The starting design is an antibody Fv, a paired heavy-chain and light-chain variable domain, set against an HPr family phosphocarrier protein from Eubacteriales.

Target sequence: MVTRRIRLETINDVKSFNTKAIHCPYELDLVSGRYKIDGKSIMGIFSLDLSQPIELHLYCEENDPVVKEFDEFAV

Starting design: VH: EVKLLESGPGLVAPSESLSITCTISGFSLTNPIISWIRQPPGKGLEWLGVIFRNDETAFNSLFKSRLSITRDNSKSQVFLEMDSLQTDDTAMYYCAKTVGEEGIAYWGQGTSVTVSS VL: EIVMTQSPKFMSTSIGDRVNITCKATQNINKYLTWYQQKPGQSPQALIFLATNRFTGVPARFTGSGSGTDFTLTINNVKSEDLADYFCLQYFDLPLTFGSGTKLEIK

Predicted structure:
């Protein structure tokens, strides 16, 4: 499992992230405090407090090339 | 305890506009996600749209051109506006708090809207 | 748009029976499904969220099961107060979509 700290500030950030997430071959979660949601669910993403950075949990190997697809959201 | 109360006009003439107010208590409006749902008499539930925490909105495509959802945080109120009503817009209209883990979790009692000449 | 196919449309049952109501999604919605009860003349009340979790105050005879595309609401030991319409909702993706409903009648 790979973890990254990310920020999704606008609806366009959420849509861009979600587009990459639904094409990702691995499960991935977004975590904010005690809340953990499926990052492929756009409704789940909007339910989080997006005013703060959130944690991406990507269920793949650290060296998987897919990890770089999410670098644009990293903080 | 979260409570939602819809307030609307009751009767609307065809081609006129509808305005419904959702008043929320027992919770801060700065964070709530509010959906609007309607139920025509004897029929199922239709999701109309939602206002997110950041005041962005999304709408059911069937109604998108006729709907507006706005919020006034100082009054703990969310507003539904619908234009160009027809008789088949007759329904019970609900506002409801949406929670990411729970879906549409807390429903208001609804307000009846009849569209009749 | 994710379509929720709910069955049966109508069910007539006796007090003490077990009832199963199903919803099938046209695509994987993970566990993002909520079940509702709507008694005559009332607004919907949430029963089960995340497919399996009861809301506070919901009797244990209501259970939810399933994930992915196939979901079931089970009512064990049906009581007279269970006379209602039952709906599912998917909240995985927009637009939010409801099942068409199941009317439960008590003989």

All structures and outcomes here come from a model's predictions, and none has been measured in the laboratory. Numbering runs sequentially along each chain and follows no antibody scheme.

At the start, the binder gathers around target M43, which meets heavy-chain F52 and T98 and light-chain L94 and L96. Heavy-chain F52 also rests on target F46, and light-chain L94 on target I42. Heavy-chain I33, E56 and E101 lie against target S47, I11 and Y35, respectively. Light-chain N30 and Y32 form hydrogen bonds with target D38, while light-chain F92 covers target K40 and S41 and bonds to the latter through its own backbone. The starting design is the running best until a mutant outranks it.

What does light-chain P95S do in CDR-L3? It is predicted to improve binding and becomes the running best. Neither proline nor serine keeps a steady contact with the target, but the pose shifts. Heavy-chain I33 moves from target S47 to F46, heavy-chain F52 trades target M43 for I11, and heavy-chain E56 reaches target T10. Light-chain N30 loses its hydrogen bond to target D38. Removing proline's backbone constraint may let the loop, and with it the whole Fv, settle differently.

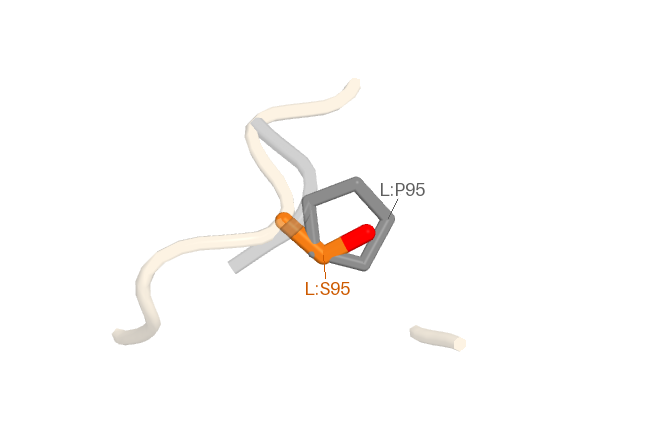
Light-chain P95S, with the old binder laid onto the new pose, the old side chain gray and the new one orange; target residues, blue in close-ups, are too distant to appear here. Throughout, dashed lines are the polar contacts of just the one model drawn; the text goes by what most predictions agree on, which may be fewer bonds.

How does heavy-chain F52L fare in CDR-H2? The mutant ranks higher, and the leucine is carried forward. It lies against target I11 and F46, just as phenylalanine did, and heavy-chain T98 picks up a contact with target M43. With the same partners before and after, the likely difference is fit: a smaller, more flexible hydrophobic side chain may nestle against this helical patch more easily than a ring.

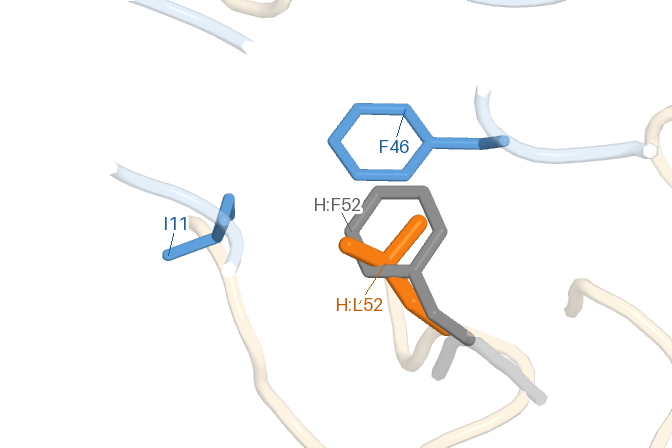
Heavy-chain F52L beside target I11 and F46.

What happens with heavy-chain I33F, in CDR-H1? Binding is predicted to weaken, so isoleucine stays. Both side chains rest on target F46, and the contacts alone do not explain the difference. The ring finds no new partner and may simply be too bulky here.

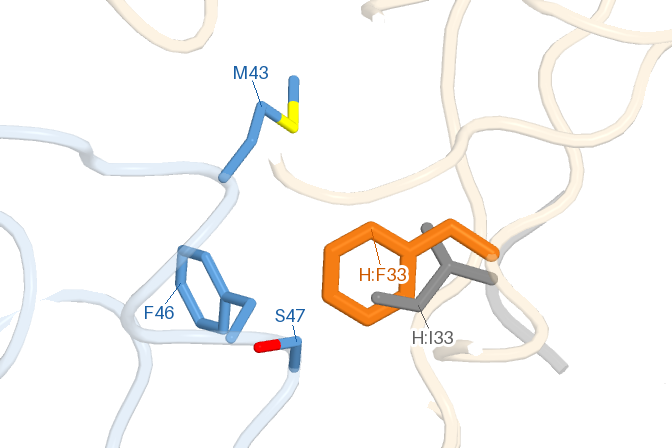
Heavy-chain I33F with target M43, F46 and S47.

What is the effect of light-chain Y91S in CDR-L3? This mutant ranks lower and is set aside. Tyrosine sat against target M43, whereas serine only grazes target I42 and M43. A small polar residue probably leaves the methionine poorly covered. Heavy-chain E101 also comes close to target D38, bringing negative charges together.

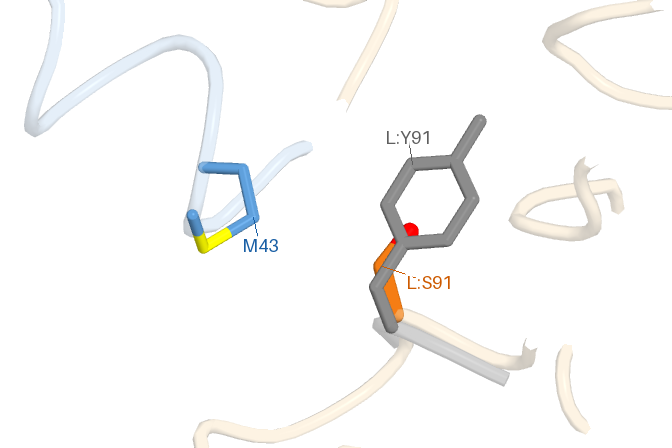
Light-chain Y91S next to target M43.

And light-chain Y91I, at the same position? By the model, this mutant is more likely to bind, and it takes over as the running best. Isoleucine keeps the contact with target M43, suggesting that nonpolar bulk serves here without any need for a ring. Heavy-chain N54 gains a hydrogen bond to the backbone of target E9, and heavy-chain E101 gains one to target S41. That glutamate again approaches target D38, so the charge pairing alone is unlikely to explain the serine result.

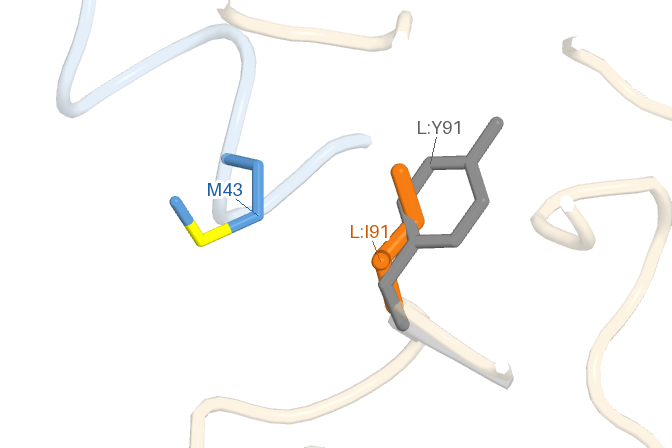
Light-chain Y91I next to target M43.

Where does light-chain L96Q, further along CDR-L3, leave the design? It is predicted to strengthen binding, and the mutation is kept. Leucine had no steady target contact by this stage, and glutamine only brushes target M43. Meanwhile, heavy-chain E101 loses its hydrogen bond to target S41, and light-chain I91 no longer rests on target M43. These contacts do not account for the gain.

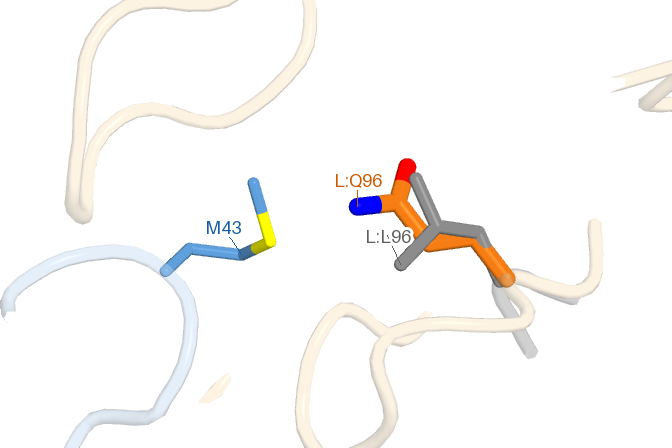
Light-chain L96Q near target M43.

What follows from heavy-chain R53S in CDR-H2? The model expects it to impair binding, so arginine remains. Arginine donates hydrogen bonds to the backbone of target S47 and L48, where a helix gives way to a loop. Serine makes no steady contact and is presumably too short to reach those carbonyls. Light-chain L94 also slips off target K15.

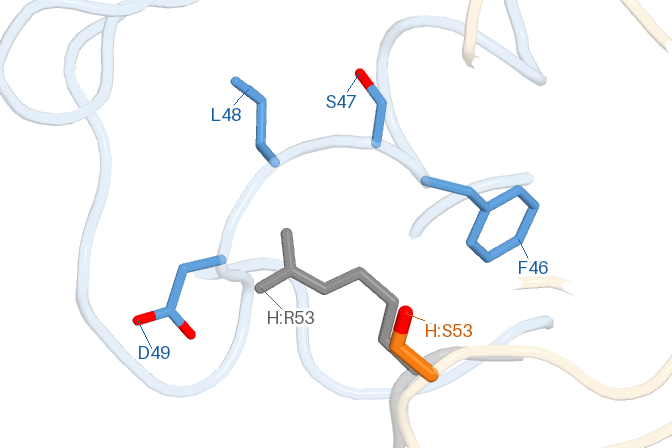
Heavy-chain R53S with target F46, S47, L48 and D49.

How does heavy-chain T57A, in the same loop, compare? It ranks about the same, and the running best is unchanged. Threonine and alanine both make only glancing contact with target I11, so the hydroxyl appears to contribute little. Heavy-chain R53 gains a contact with target D49, with no evident benefit.

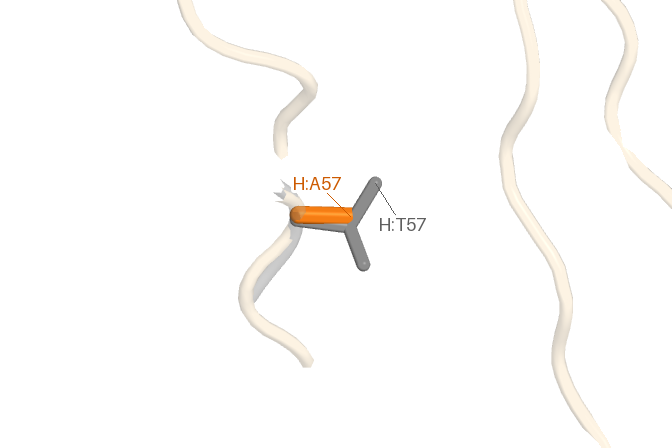
Heavy-chain T57A, with no target residue near enough to be drawn.

What does the model make of light-chain F92H in CDR-L3? Predicted binding is essentially unchanged, and phenylalanine stays. In the current pose, phenylalanine leans on target I22, while the smaller, more polar histidine just skims target I22 and I42. Loosening this contact costs little, which suggests that it is peripheral.

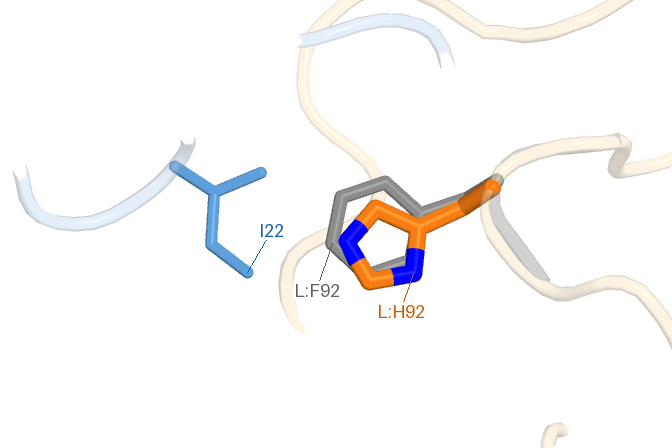
Light-chain F92H beside target I22.

What about light-chain D93V, next door? The mutant ranks level with the running best and is not adopted. Aspartate and valine each touch target I42 only lightly. Exchanging a charge for a hydrophobic group probably matters little because neither engages the target closely.

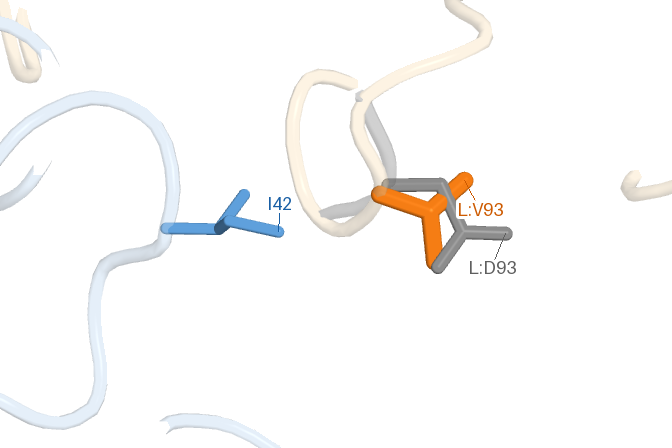
Light-chain D93V near target I42.

What comes of heavy-chain G100Y in CDR-H3? The mutant is far less likely to bind, by the model, and glycine is retained. Glycine lies just within reach of target M43, G44 and S47. Tyrosine presses against target I37 and G44 and forms a hydrogen bond to the backbone of target D38, while light-chain L94 loses target K15. New contacts need not mean a better fit: the ring may crowd the helix, or the loop may depend on glycine's backbone freedom.

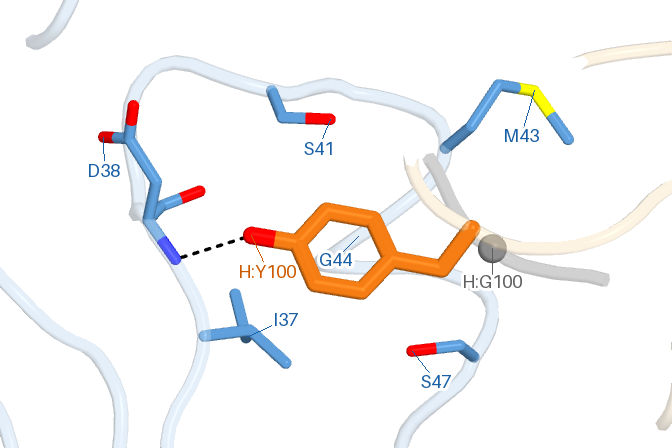
Heavy-chain G100Y among target I37, D38, S41, M43, G44 and S47.

How does light-chain F92W turn out? There is no clear change in rank, so phenylalanine stays again. Tryptophan rests on target I22 as phenylalanine did, and together with histidine it suggests a position that tolerates rings of different sizes. Light-chain L94 loses target K15 here too, so that loss need not be costly by itself.

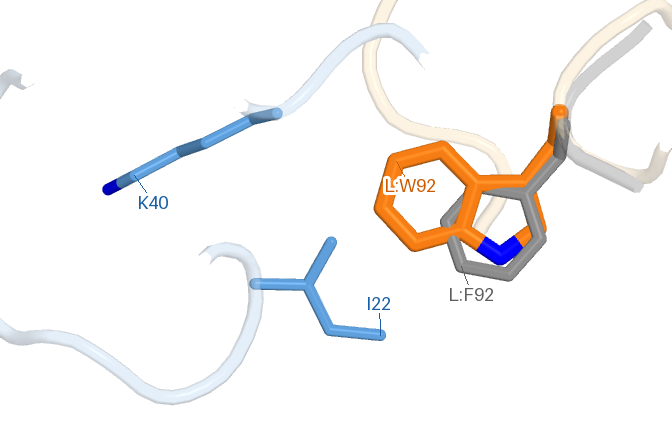
Light-chain F92W with target I22 and K40.

What does light-chain L94Y do, also in CDR-L3? It is predicted to weaken binding sharply and is dropped. Leucine and tyrosine contact the same target residues, I11, K15 and F46, so the partners offer no explanation. Plausibly, the space between these helical residues suits a compact aliphatic group and accommodates a rigid ring with a polar tip badly.

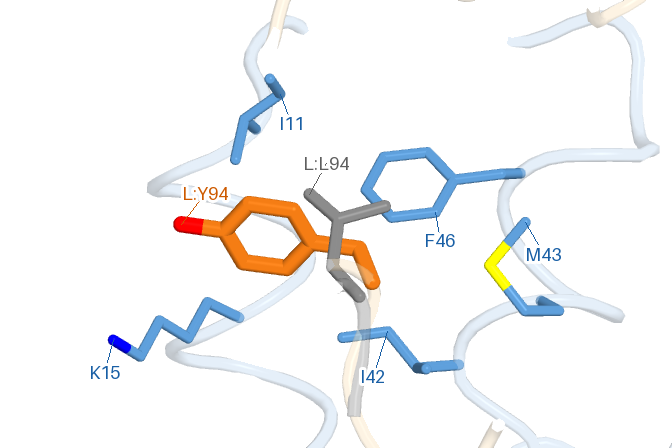
Light-chain L94Y among target I11, K15, I42, M43 and F46.

What happens when heavy-chain L52F restores the starting residue? The mutant ranks far lower, and leucine holds its place. Phenylalanine keeps target I11 and F46 and adds M43, and heavy-chain E101 regains its hydrogen bond to target S41. However, heavy-chain R53 loses its bond to the backbone of target L48, and light-chain L94 comes off target I11. The ring seems to gain its extra reach by unsettling nearby contacts, in keeping with the earlier preference for leucine.

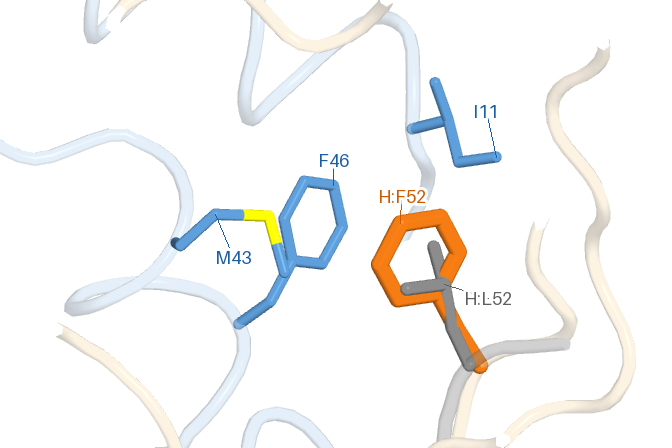
Heavy-chain L52F with target I11, M43 and F46.

How does heavy-chain L52I compare? It is predicted to impair binding and is not kept. Isoleucine still meets target I11 and F46, while heavy-chain E101 bonds to target S41 and light-chain L94 lets go of target K15. Since the isomers match in size and are both hydrophobic, shape is the likely cause: isoleucine branches closer to the backbone.

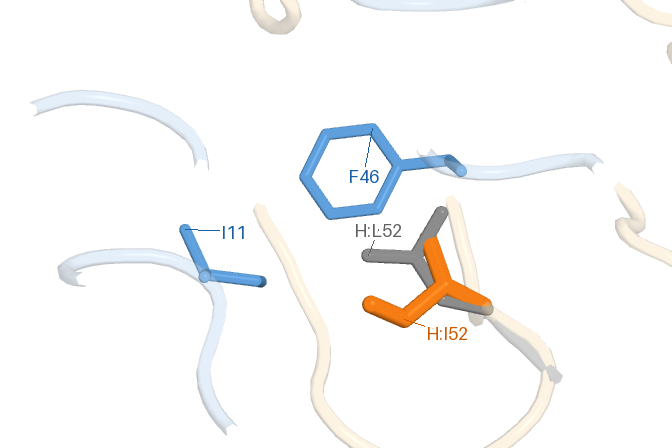
Heavy-chain L52I beside target I11 and F46.

What is the result of heavy-chain T57L? This mutant ranks lower, leaving threonine in place. Leucine grazes target I11 no more closely than threonine does, and light-chain L94 loses target K15. The contacts give no clear reason for the drop, though the neutral result with alanine suggests that a small residue is enough here.

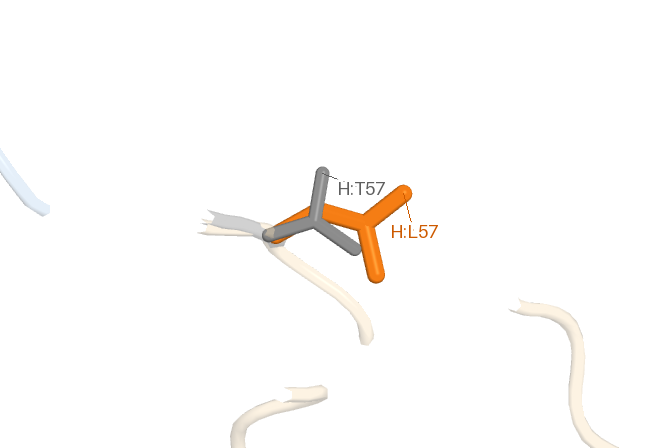
Heavy-chain T57L, with no target residue within drawing range.

Where does heavy-chain L52D lead? Predicted binding is much weaker, and the mutation is discarded. Leucine sat against target I11 and F46, but with aspartate the model cannot place the binder reliably, so no new contacts can be read. Burying a carboxylate against this hydrophobic patch would probably cost it its surrounding water with nothing in return.

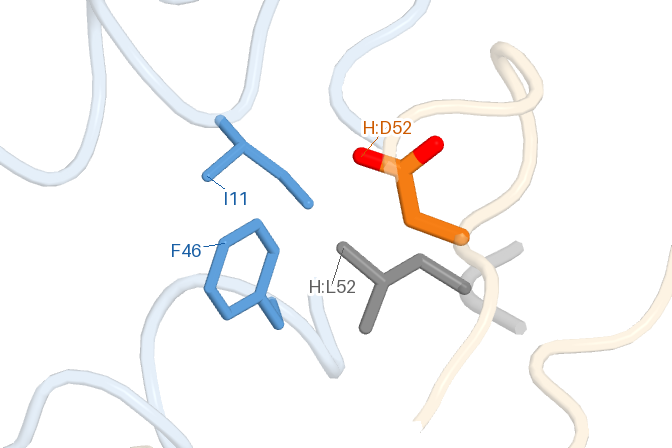
Heavy-chain L52D with target I11 and F46.

What does heavy-chain E101Y do in CDR-H3? By the model, the mutant is less likely to bind, so glutamate stays. Glutamate rests on target S41, close to the like charge of target D38. Tyrosine removes that charge but makes only faint contact with target S41, M43 and G44. Any relief from repulsion seems to be outweighed by the poorer fit.

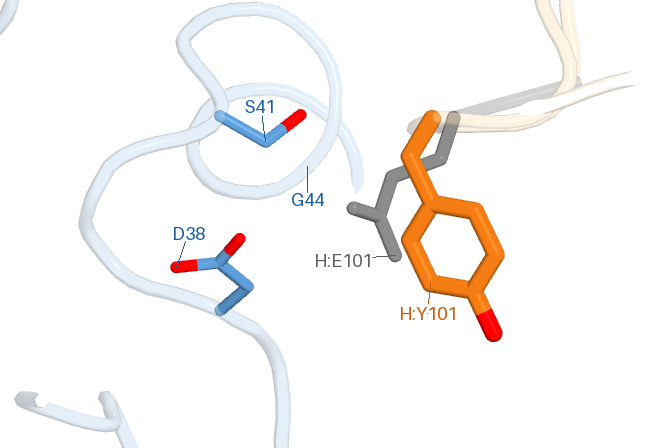
Heavy-chain E101Y with target D38, S41 and G44.

The best design overall carries heavy-chain F52L and light-chain Y91I+P95S+L96Q. It ranks far higher than the start, and its interface is predicted with confidence.

Final design: VH: EVKLLESGPGLVAPSESLSITCTISGFSLTNPIISWIRQPPGKGLEWLGVILRNDETAFNSLFKSRLSITRDNSKSQVFLEMDSLQTDDTAMYYCAKTVGEEGIAYWGQGTSVTVSS VL: EIVMTQSPKFMSTSIGDRVNITCKATQNINKYLTWYQQKPGQSPQALIFLATNRFTGVPARFTGSGSGTDFTLTINNVKSEDLADYFCLQIFDLSQTFGSGTKLEIK

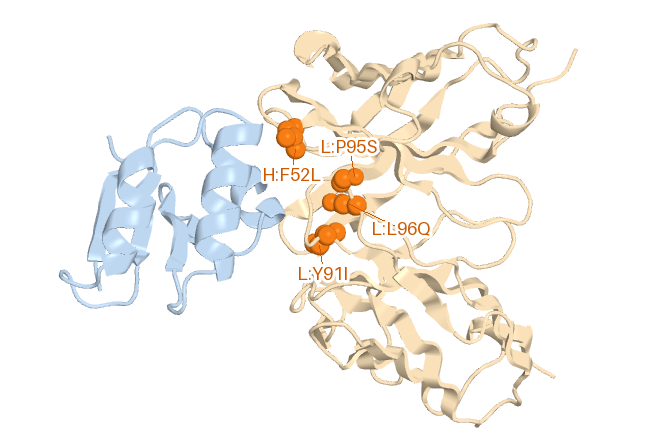
The whole final complex, with the target pale blue, the binder pale orange and the side chains that differ from the start shown as orange spheres.

The predictions favor a binder that covers target I11 and F46 with compact aliphatic side chains. Heavy-chain L52 and light-chain L94 each meet both residues, and heavy-chain I33 adds to the cover on target F46. The aromatic replacements tried at these positions all rank lower, and heavy-chain position 52 also prefers leucine to isoleucine and, strongly, to aspartate.

Around that core, the favored design holds the target's backbone with polar groups: heavy-chain R53 at target S47 and L48, heavy-chain N54 at target E9, and heavy-chain E56 at target I11. Of these, only the arginine was varied, and a long hydrogen-bond donor appears to matter there. Light-chain Y32 bonds to target D38 and lies along target K40 and S41. Heavy-chain G100 and E101 both do better than tyrosine, despite the glutamate's like-charged neighbor.

In CDR-L3, the model prefers light-chain I91, S95 and Q96, perhaps for how they shape the loop, since none ends up packed firmly against the target. Light-chain positions 92 and 93 tolerate the changes tried, and heavy-chain position 57 does best with a small residue. Above all, the predictions argue against large rings in the hydrophobic core or at heavy-chain position 100, and against a negative charge facing target I11 and F46 from heavy-chain position 52.